# A helical minibinder against a phage pyrimidine dimer DNA glycosylase

The target is pyrimidine dimer DNA glycosylase from unclassified Caudoviricetes, possibly one domain of it: MTRINVVPASDLSQKELGGEWKELPRTFTLIKARVAKGQLPCDIKAPSEYVLGKGHVMFFFTRVKYLVDRYTELCNEMLNRGYKPNLEMFNDIIDDVESCIPLAWWGDYTPTASAIEMNVQRMIDNGTR

The starting design is a 63-residue minibinder: DDLIDEILQILDFYFRNLRRHLIFSRRSGIPPSESDEDTKEVFRELMPNAIKNIFKIIERHLQ

In silico complex, binder last:
């Protein structure tokens, strides 16, 4: 259900774009819950690389910079397509993330060729069927 | 609901994005000279998108 893509937002179908846009804030909520419990980035036991199955979302728990940049990219793509994303809601979510999640969690991520291939193949499998 | 409000919301989105890049760069300890160049590059990327989306809003209102 919750799927974080690593291909450009411009490559997403309307269904894929809308789905990721709707679900990405859930990841922020999960991270904030861990922070509120006093967990640190080193307490997160996640895969060492992008995966599609178990650990998919948890891989990004320490990569908040990627998540914020991704959420912004999704919003920008919706604007480019002529949609009307709720910009006030977007600003509220990002402001909350910035105030609640310490800098130590704000890792970045550059998708590897393997991660991009994995993501593209999953979309081909879903979109060609 | 009117043209001006939509344009202001778009501008606010892109300026907030630029502000976030600047603040993150400064908090991450990047030297000011490097941070300023990164900010300029982000600005160069964001402004064409801002202009493009403003034109789309205007086009919708003219139809």
């Amino acid at each position: 259900m919750t799927r974080i893509n690593v291909v450009p937002a411009s490559d997403l179908s309307q269904k894929e774009l809308g789905g990721e846009w709707k679900e990405l804030p859930r990841t922020f909520t999960l991270i904030k819950a861990r922070v509120a419990k006093g967990q640190l980035p080193c307490d997160i036991k996640a895969p060492s690389e992008y995966v599609l199955g178990k650990g998919h979302v948890m891989f990004f728990f320490t990569r908040v910079k990627y998540l914020v940049d991704r959420y912004t990219e999704l919003c920008n793509e919706m604007l480019n397509r002529g949609y009307k994303p709720n910009l006030e809601m977007f600003n509220d979510i990002i402001d909350d993330v910035e105030s609640c999640i310490p800098l130590a969690w704000w890792g970045d991520y550059t998708p590897t060729a393997s991660a991009i291939e994995m993501n593209v193949q999953r979309m081909i499998d879903n979109g060609t069927r | 609901d009117d043209l001006i409000d939509e344009i202001l919301q778009i501008l606010d989105f892109y300026f907030r994005n630029l502000r976030r890049h600047l603040i993150f760069s400064r908090r991450s300890g990047i030297p000011p000279s490097e941070s300023d160049e990164d900010t300029k590059e982000v600005f160069r990327e964001l402004m064409p998108n801002a202009i493009k989306n403003i034109f789309k809003i205007i086009e919708r209102h003219l139809q």

The site is a mostly helical face of the target. Binder helix 1 lays Phe13 among target Thr72, Cys75, Asn76, Leu79, Leu87 and Phe90, and Phe24 against target Lys65, Leu103 and Trp106. Between them, binder Arg16 and Arg20 reach toward target Asn91, Ile94, Asp95 and Glu98. Binder helix 2 runs past target Asn80 and Lys84.

All structures and binding effects here are computed, coming from a model's assessment of the interface and not from measurement. Each step is compared with the parent sequence, the best design up to that point.

## The middle of helix 1 and its helix 2 neighbours

Step 1 makes R16S/N17L/R60N, and predicted binding is reduced. In the parent, binder Arg16 lies against target Asn91 and forms a salt bridge with Asp95, binder Asn17 touches target Thr72, and binder Arg60 sits near the like-charged target Lys84. The variant cannot be placed reliably, so its new contacts are unknown. Serine is too short and uncharged to keep the salt bridge, a plausible cost, but the substitutions cannot be separated here.

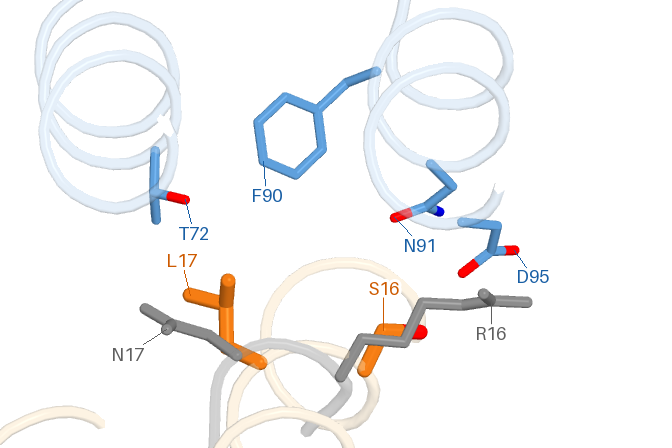
R16S and N17L near target Thr72, Phe90, Asn91 and Asp95, with old side chains in gray, new ones in orange and target residues in blue. Throughout, dashed lines are the polar contacts of just the one model drawn; the discussion ignores those that don't recur across predictions.

Step 2, F13I/N53S/R60S, is predicted to bind much more weakly, and the model settles on no clear arrangement. Isoleucine replaces the flat binder Phe13 ring in its largely hydrophobic pocket. On helix 2, serine shortens binder Asn53, which rested on target Leu79 and hydrogen bonded to Asn80. Either loss could outweigh any relief from removing the charge at binder position 60.

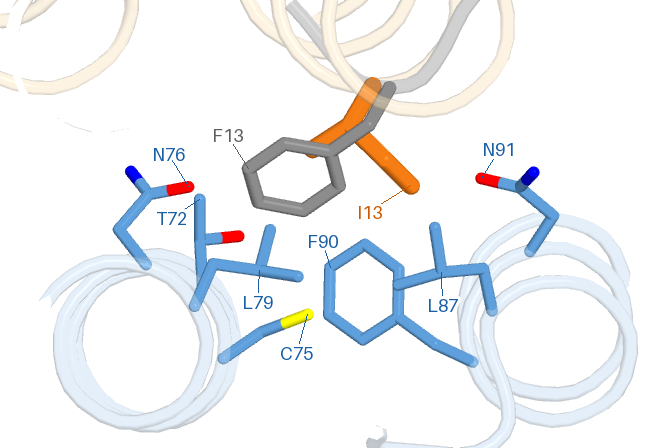
F13I with target Thr72, Cys75, Asn76, Leu79, Leu87 and Phe90.

With R20M/N49Y/R60A in step 3, predicted binding is sharply reduced and the docking is again uncertain. Binder Arg20 had hydrogen bonded to target Thr72 while lying along Phe90, Ile94 and Glu98. Methionine can imitate its aliphatic stem but not its polar tip. Tyrosine also adds bulk where binder Asn49 only grazed target Asn76 and Asn80, so the cause may lie in either helix.

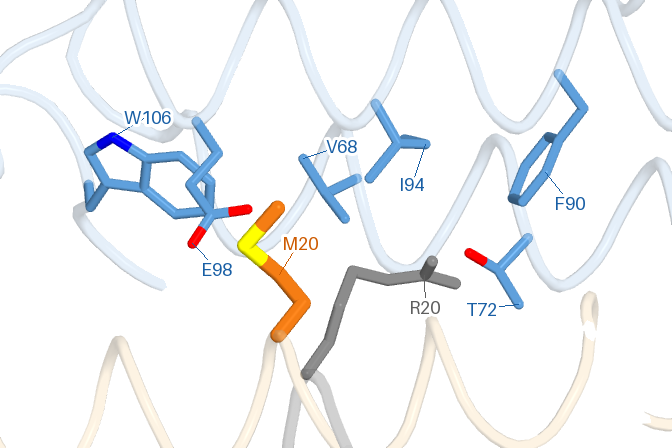
R20M among target Val68, Thr72, Phe90, Ile94, Glu98 and Trp106.

Step 4 is F13Y alone, which is predicted to bind more weakly. The ring keeps target Cys75, Leu79, Leu87 and Phe90 and gains a hydrogen bond to Asn76, but loses Thr72. Around it, hydrogen bonds disappear from binder Tyr14 to target Asn76, binder Arg20 to target Thr72, and binder Asn53 to target Asn80, although Arg20 gains a salt bridge with target Glu98. Accommodating the hydroxyl appears to cost more than it returns.

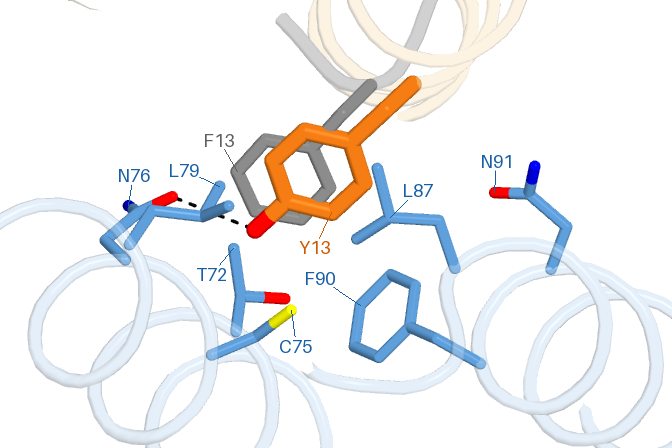
F13Y with target Thr72, Cys75, Asn76, Leu79, Leu87 and Phe90.

In step 5, F13V, predicted binding is greatly reduced. This single substitution is enough to leave the complex without a dependable model. Small, branched valine presumably cannot span the pocket from target Thr72 to Leu87 as phenylalanine does, which marks the binder ring as an anchor.

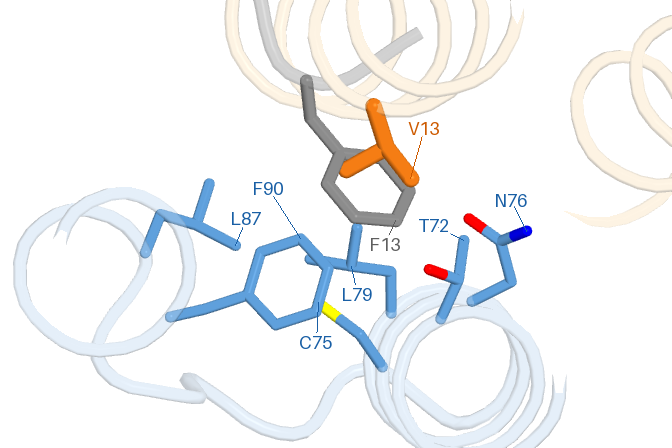
F13V beside target Thr72, Cys75, Asn76, Leu79, Leu87 and Phe90.

The R16L variant of step 6 is predicted to bind more weakly. Leucine gives up the salt bridge with target Asp95 and only brushes Asn91, and binder Asp12 loses its hydrogen bond to Asn91 too. Binder Arg20 takes up both target residues but releases its bond to Thr72, while binder Tyr14 gains contact with target Leu79. This polar patch seems better served by a long, charged side chain at position 16.

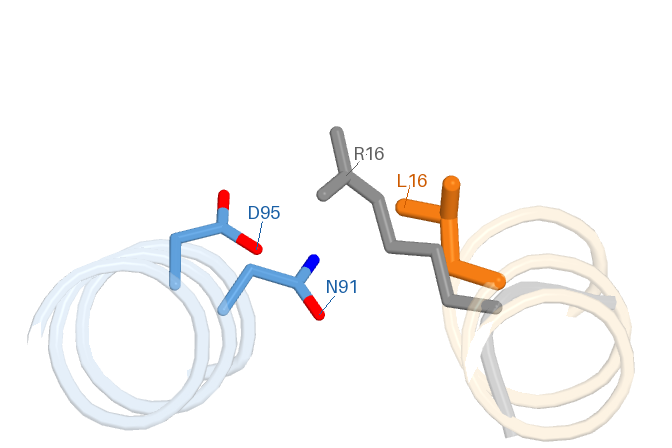
R16L facing target Asn91 and Asp95.

Step 7 tries F13H, and predicted binding is reduced. Like tyrosine, histidine keeps target Cys75, Leu79, Leu87 and Phe90, hydrogen bonds to Asn76 and loses Thr72. Binder Asp12, Tyr14 and Arg20 all lose their original hydrogen bonds, with Arg20 turning to target Asn91 and Asp95 and Tyr14 leaning on target Leu79. A ring seems sufficient to hold the pocket, but a polar one unsettles the surrounding network.

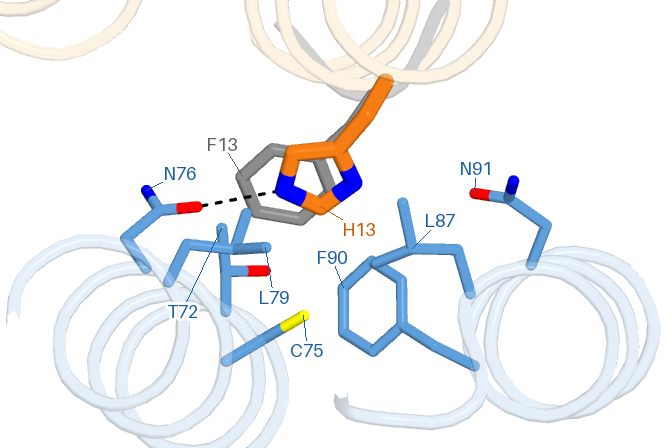
F13H with target Thr72, Cys75, Asn76, Leu79, Leu87 and Phe90.

For step 8, R20L/N49E/N53P, predicted binding is heavily reduced, with no trustworthy placement. Leucine cannot make binder Arg20's hydrogen bond to target Thr72, and glutamate brings a charge near target Asn76 and Asn80. Proline removes the binder amide that bonded to Asn80 and, lacking a backbone NH, may distort helix 2. Any of these could contribute.

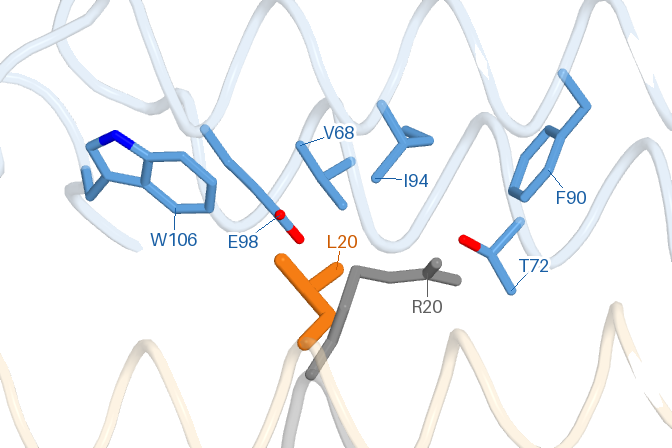
R20L among target Val68, Thr72, Phe90, Ile94, Glu98 and Trp106.

## The patch around target Trp106

Step 9, F24W, is predicted to bind much more tightly. Binder Trp24 meets the same target residues as phenylalanine did, Lys65, Leu103 and Trp106, and the only change elsewhere is that binder Arg20 loses contact with target Glu98. The list of partners therefore does not explain the gain. Most likely the broader indole covers more of the leucine, the target's own indole and the lysine stem. F24W is carried forward into the parent sequence.

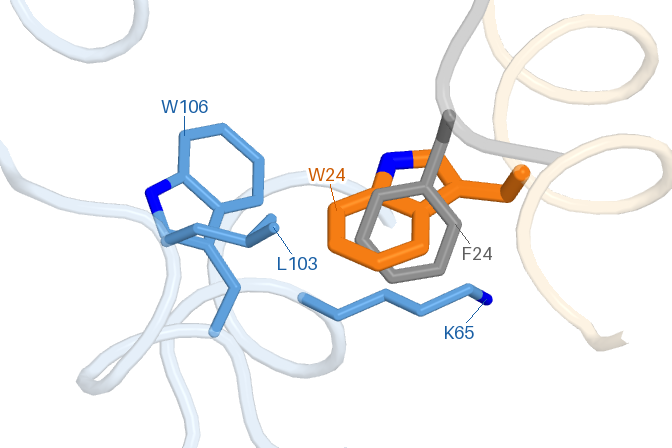
F24W against target Lys65, Leu103 and Trp106.

## The edge around target Asn80 and Lys84

Step 10 introduces E6M/K56E/R60K, and predicted binding is strongly reduced. In the parent, binder Glu6 just reaches target Lys84, binder Arg60 lies against that lysine despite their like charges, and binder Lys56 hydrogen bonds to the backbone of target Asn80. None of the replacements keeps a lasting contact. Glutamate cannot donate a hydrogen bond as lysine does, which may matter, though its share is not isolated.

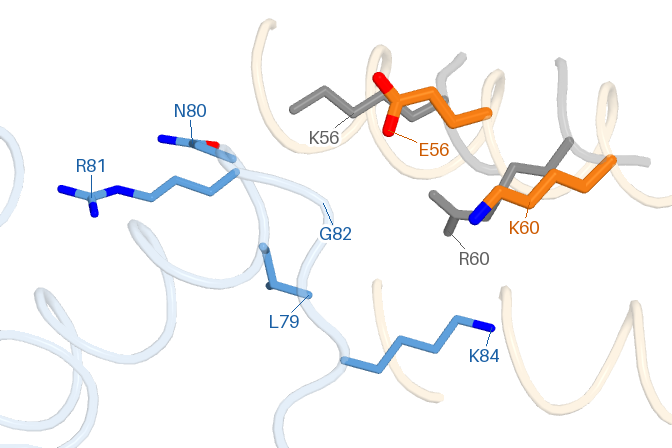
K56E and R60K near target Leu79, Asn80, Arg81, Gly82 and Lys84.

N53H, in step 11, is predicted to bind more weakly. Histidine preserves both of binder Asn53's interactions, lying on target Leu79 and hydrogen bonding to Asn80. What goes is the bond from neighbouring binder Lys56 to the Asn80 backbone, perhaps because the bulkier ring shifts the local fit. That bond was also lost in step 10, which suggests it is useful.

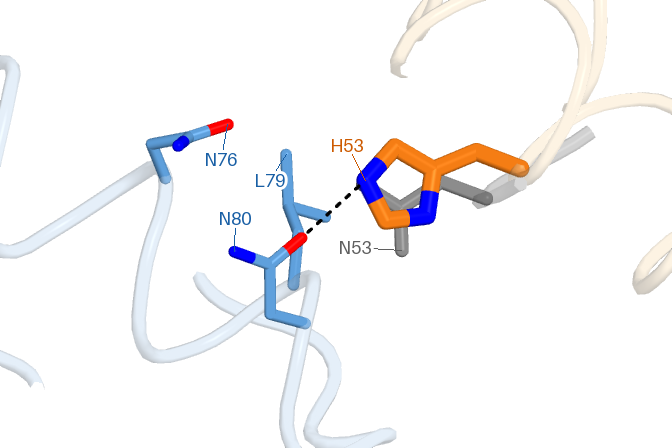
N53H beside target Asn76, Leu79 and Asn80.

In step 12 the substitutions are I10V/P32E/N49Q, and predicted binding is improved. Binder Gln49, one methylene longer than asparagine, hydrogen bonds to target Asn76 and Asn80, which Asn49 had only skimmed. Binder Val10 trades isoleucine's packing against target Leu79 for light contact with Leu79 and Leu87. Binder position 32 stays off the target, though replacing proline could affect helix 2. The new hydrogen bonds are the most visible explanation, but nothing isolates them, and all three substitutions join the parent sequence.

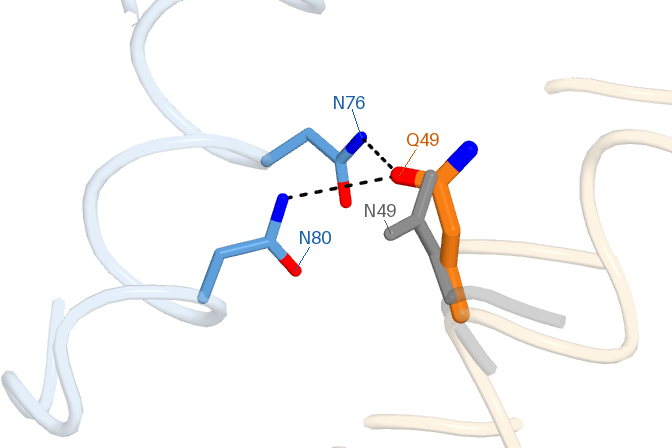
N49Q with target Asn76 and Asn80.

## Along helix 1 and the outer surface

Step 13, D12E/F13V/R20Q, is predicted to bind far more weakly and yields no convincing complex. It lengthens binder Asp12, the hydrogen-bond partner of target Asn91, and shortens binder Arg20, which now engages target Thr72 and Ile94. It also removes the Phe13 ring. F13V alone had a similarly large effect in step 5, so this says little about the other two substitutions.

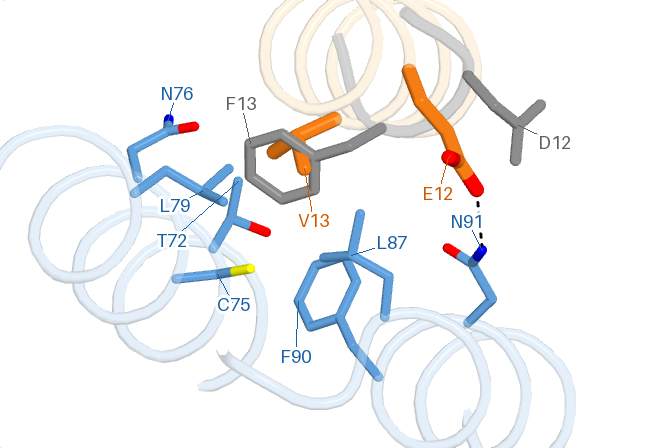
F13V and D12E near target Thr72, Cys75, Asn76, Leu79, Leu87, Phe90 and Asn91.

With I23K in step 14, predicted binding is reduced. Neither isoleucine nor lysine at this helix 1 position makes a persistent contact with the target, so the contacts offer no explanation. An indirect effect on the binder near Trp24 is conceivable.

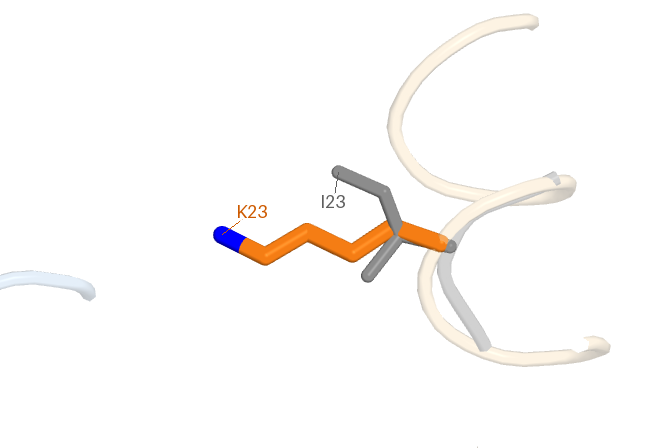
I23K, with no target residue close enough to be drawn.

Step 15 makes E37R, and predicted binding is essentially unchanged. This helix 2 position is clear of the target before and after, which probably explains why a charge reversal is tolerated. The parent keeps Glu37.

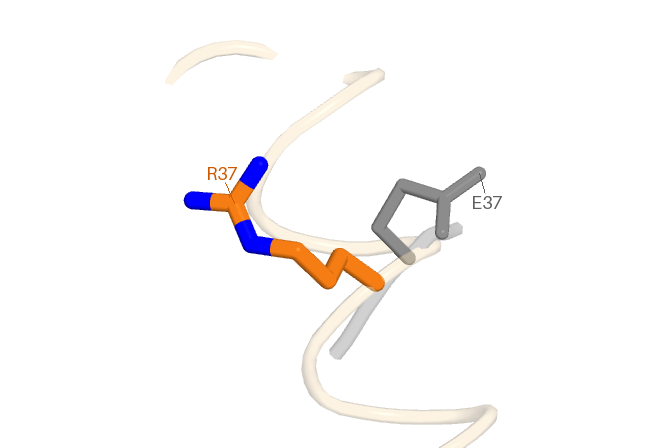
E37R, with no target residue near enough to show.

The W24V variant of step 16 is predicted to bind much more weakly. Binder Val24 still touches target Lys65 and Trp106 but no longer reaches Leu103, and a new contact between binder Arg20 and target Val68 does not compensate. Taken with step 9, this suggests that the patch rewards a broad aromatic surface, and that hydrophobicity alone is not enough.

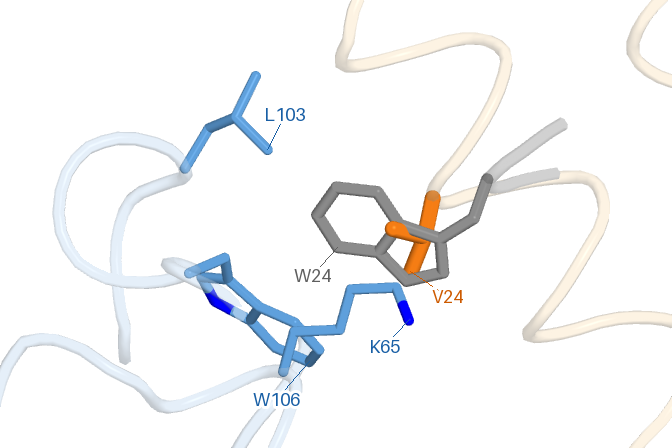
W24V against target Lys65, Leu103 and Trp106.

In step 17, I4F leaves predicted binding about the same. Neither side chain engages the target from this spot near the start of binder helix 1, so the added ring apparently has nothing there to cover. Ile4 is retained.

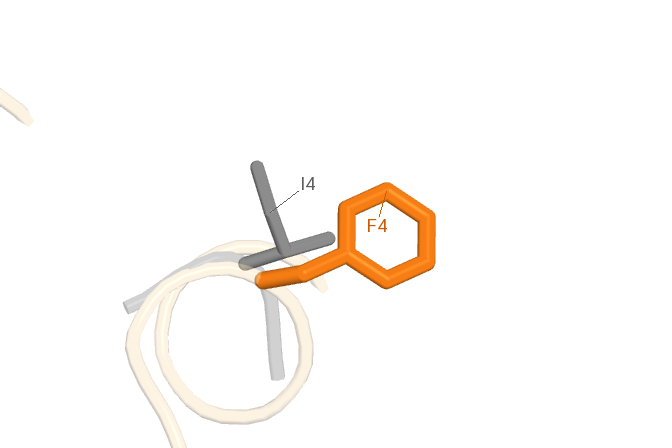
I4F, with no target residue within drawing range.

Step 18 is Q9K, and predicted binding is effectively unchanged. Binder Gln9 only brushed target Leu87 and Glu88, whereas lysine lies against Glu88 and forms a salt bridge with it. Binder Glu6 also gains a salt bridge with target Lys84. Such pairs at the rim may barely repay the cost of shedding water and fixing flexible side chains. The substitution is not kept.

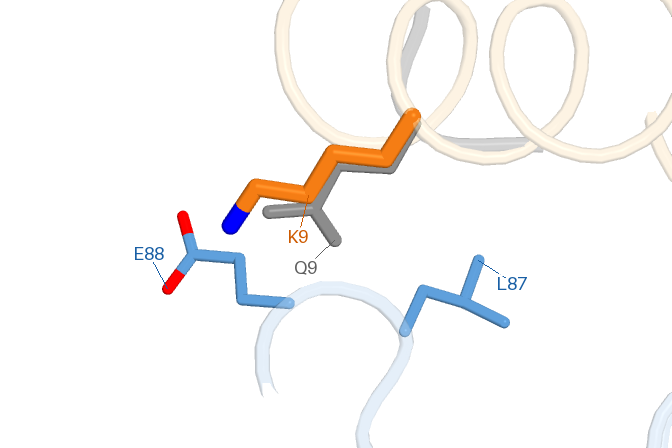
Q9K beside target Leu87 and Glu88.

For F13M/Y14L/Q49K in step 19, predicted binding is greatly reduced, and the binder's position is left unresolved. Flexible methionine replaces the anchoring ring. Leucine cannot make the hydrogen bond to target Asn76 that binder Tyr14 provided while lying against Asn76 and Leu79. Lysine can donate hydrogen bonds but lacks the accepting oxygen of binder Gln49. All three partners of Asn76 change together, so blame cannot be assigned to one.

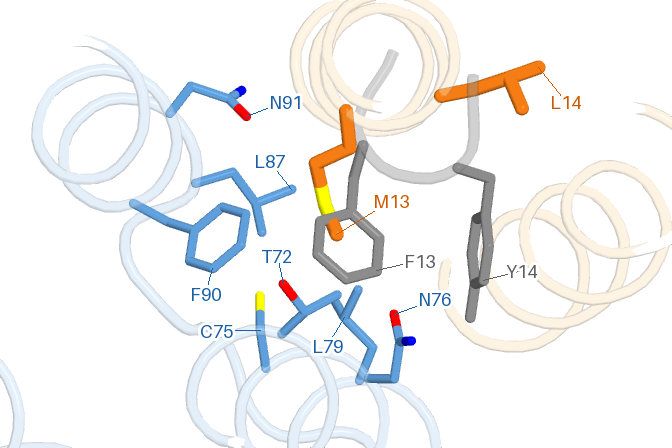
F13M and Y14L near target Thr72, Cys75, Asn76, Leu79, Leu87 and Phe90.

## The whole interface

The best design overall is the one from step 12, carrying I10V/F24W/P32E/N49Q. Its interface is modelled with confidence, and it is predicted to bind much more tightly than the starting design.

Its sequence is: DDLIDEILQVLDFYFRNLRRHLIWSRRSGIPESESDEDTKEVFRELMPQAIKNIFKIIERHLQ

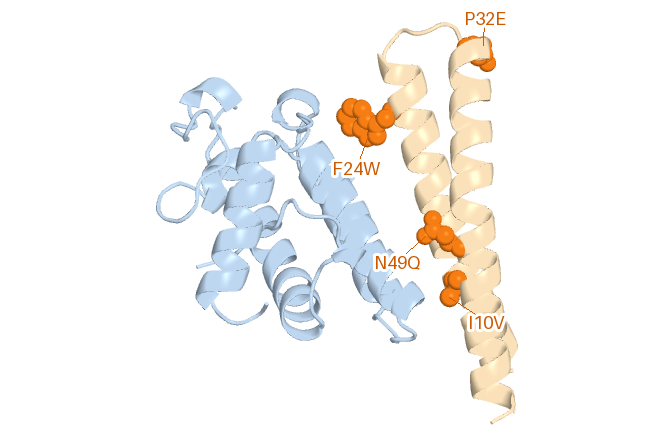
The whole final complex, with the target in pale blue, the binder in pale orange and side chains that differ from the start as orange spheres.

The predictions favor two aromatic anchors on binder helix 1. Position 13 wants phenylalanine in the pocket lined by target Cys75, Leu79, Leu87 and Phe90, where polar rings do worse and valine much worse. Position 24 wants tryptophan across target Lys65, Leu103 and Trp106.

Around these, the predictions favor polar side chains of the right reach: binder Arg16 for target Asp95, Asn53 for target Asn80, and probably Lys56 for the Asn80 backbone. Binder Asp12, Tyr14, Arg20 and Gln49 hydrogen bond to target Asn91, Asn76, Thr72 and the Asn76/Asn80 pair respectively, although none was changed on its own.

The things to avoid are shrinking either anchor, putting leucine in place of Arg16, and adding a polar contact that displaces existing ones. Extra salt bridges at the rim bring no clear predicted gain. Away from the target, binder positions 4 and 37 tolerate the substitutions tried, but the predictions favor isoleucine over lysine at 23, so a lack of contacts does not guarantee that a position is free to change.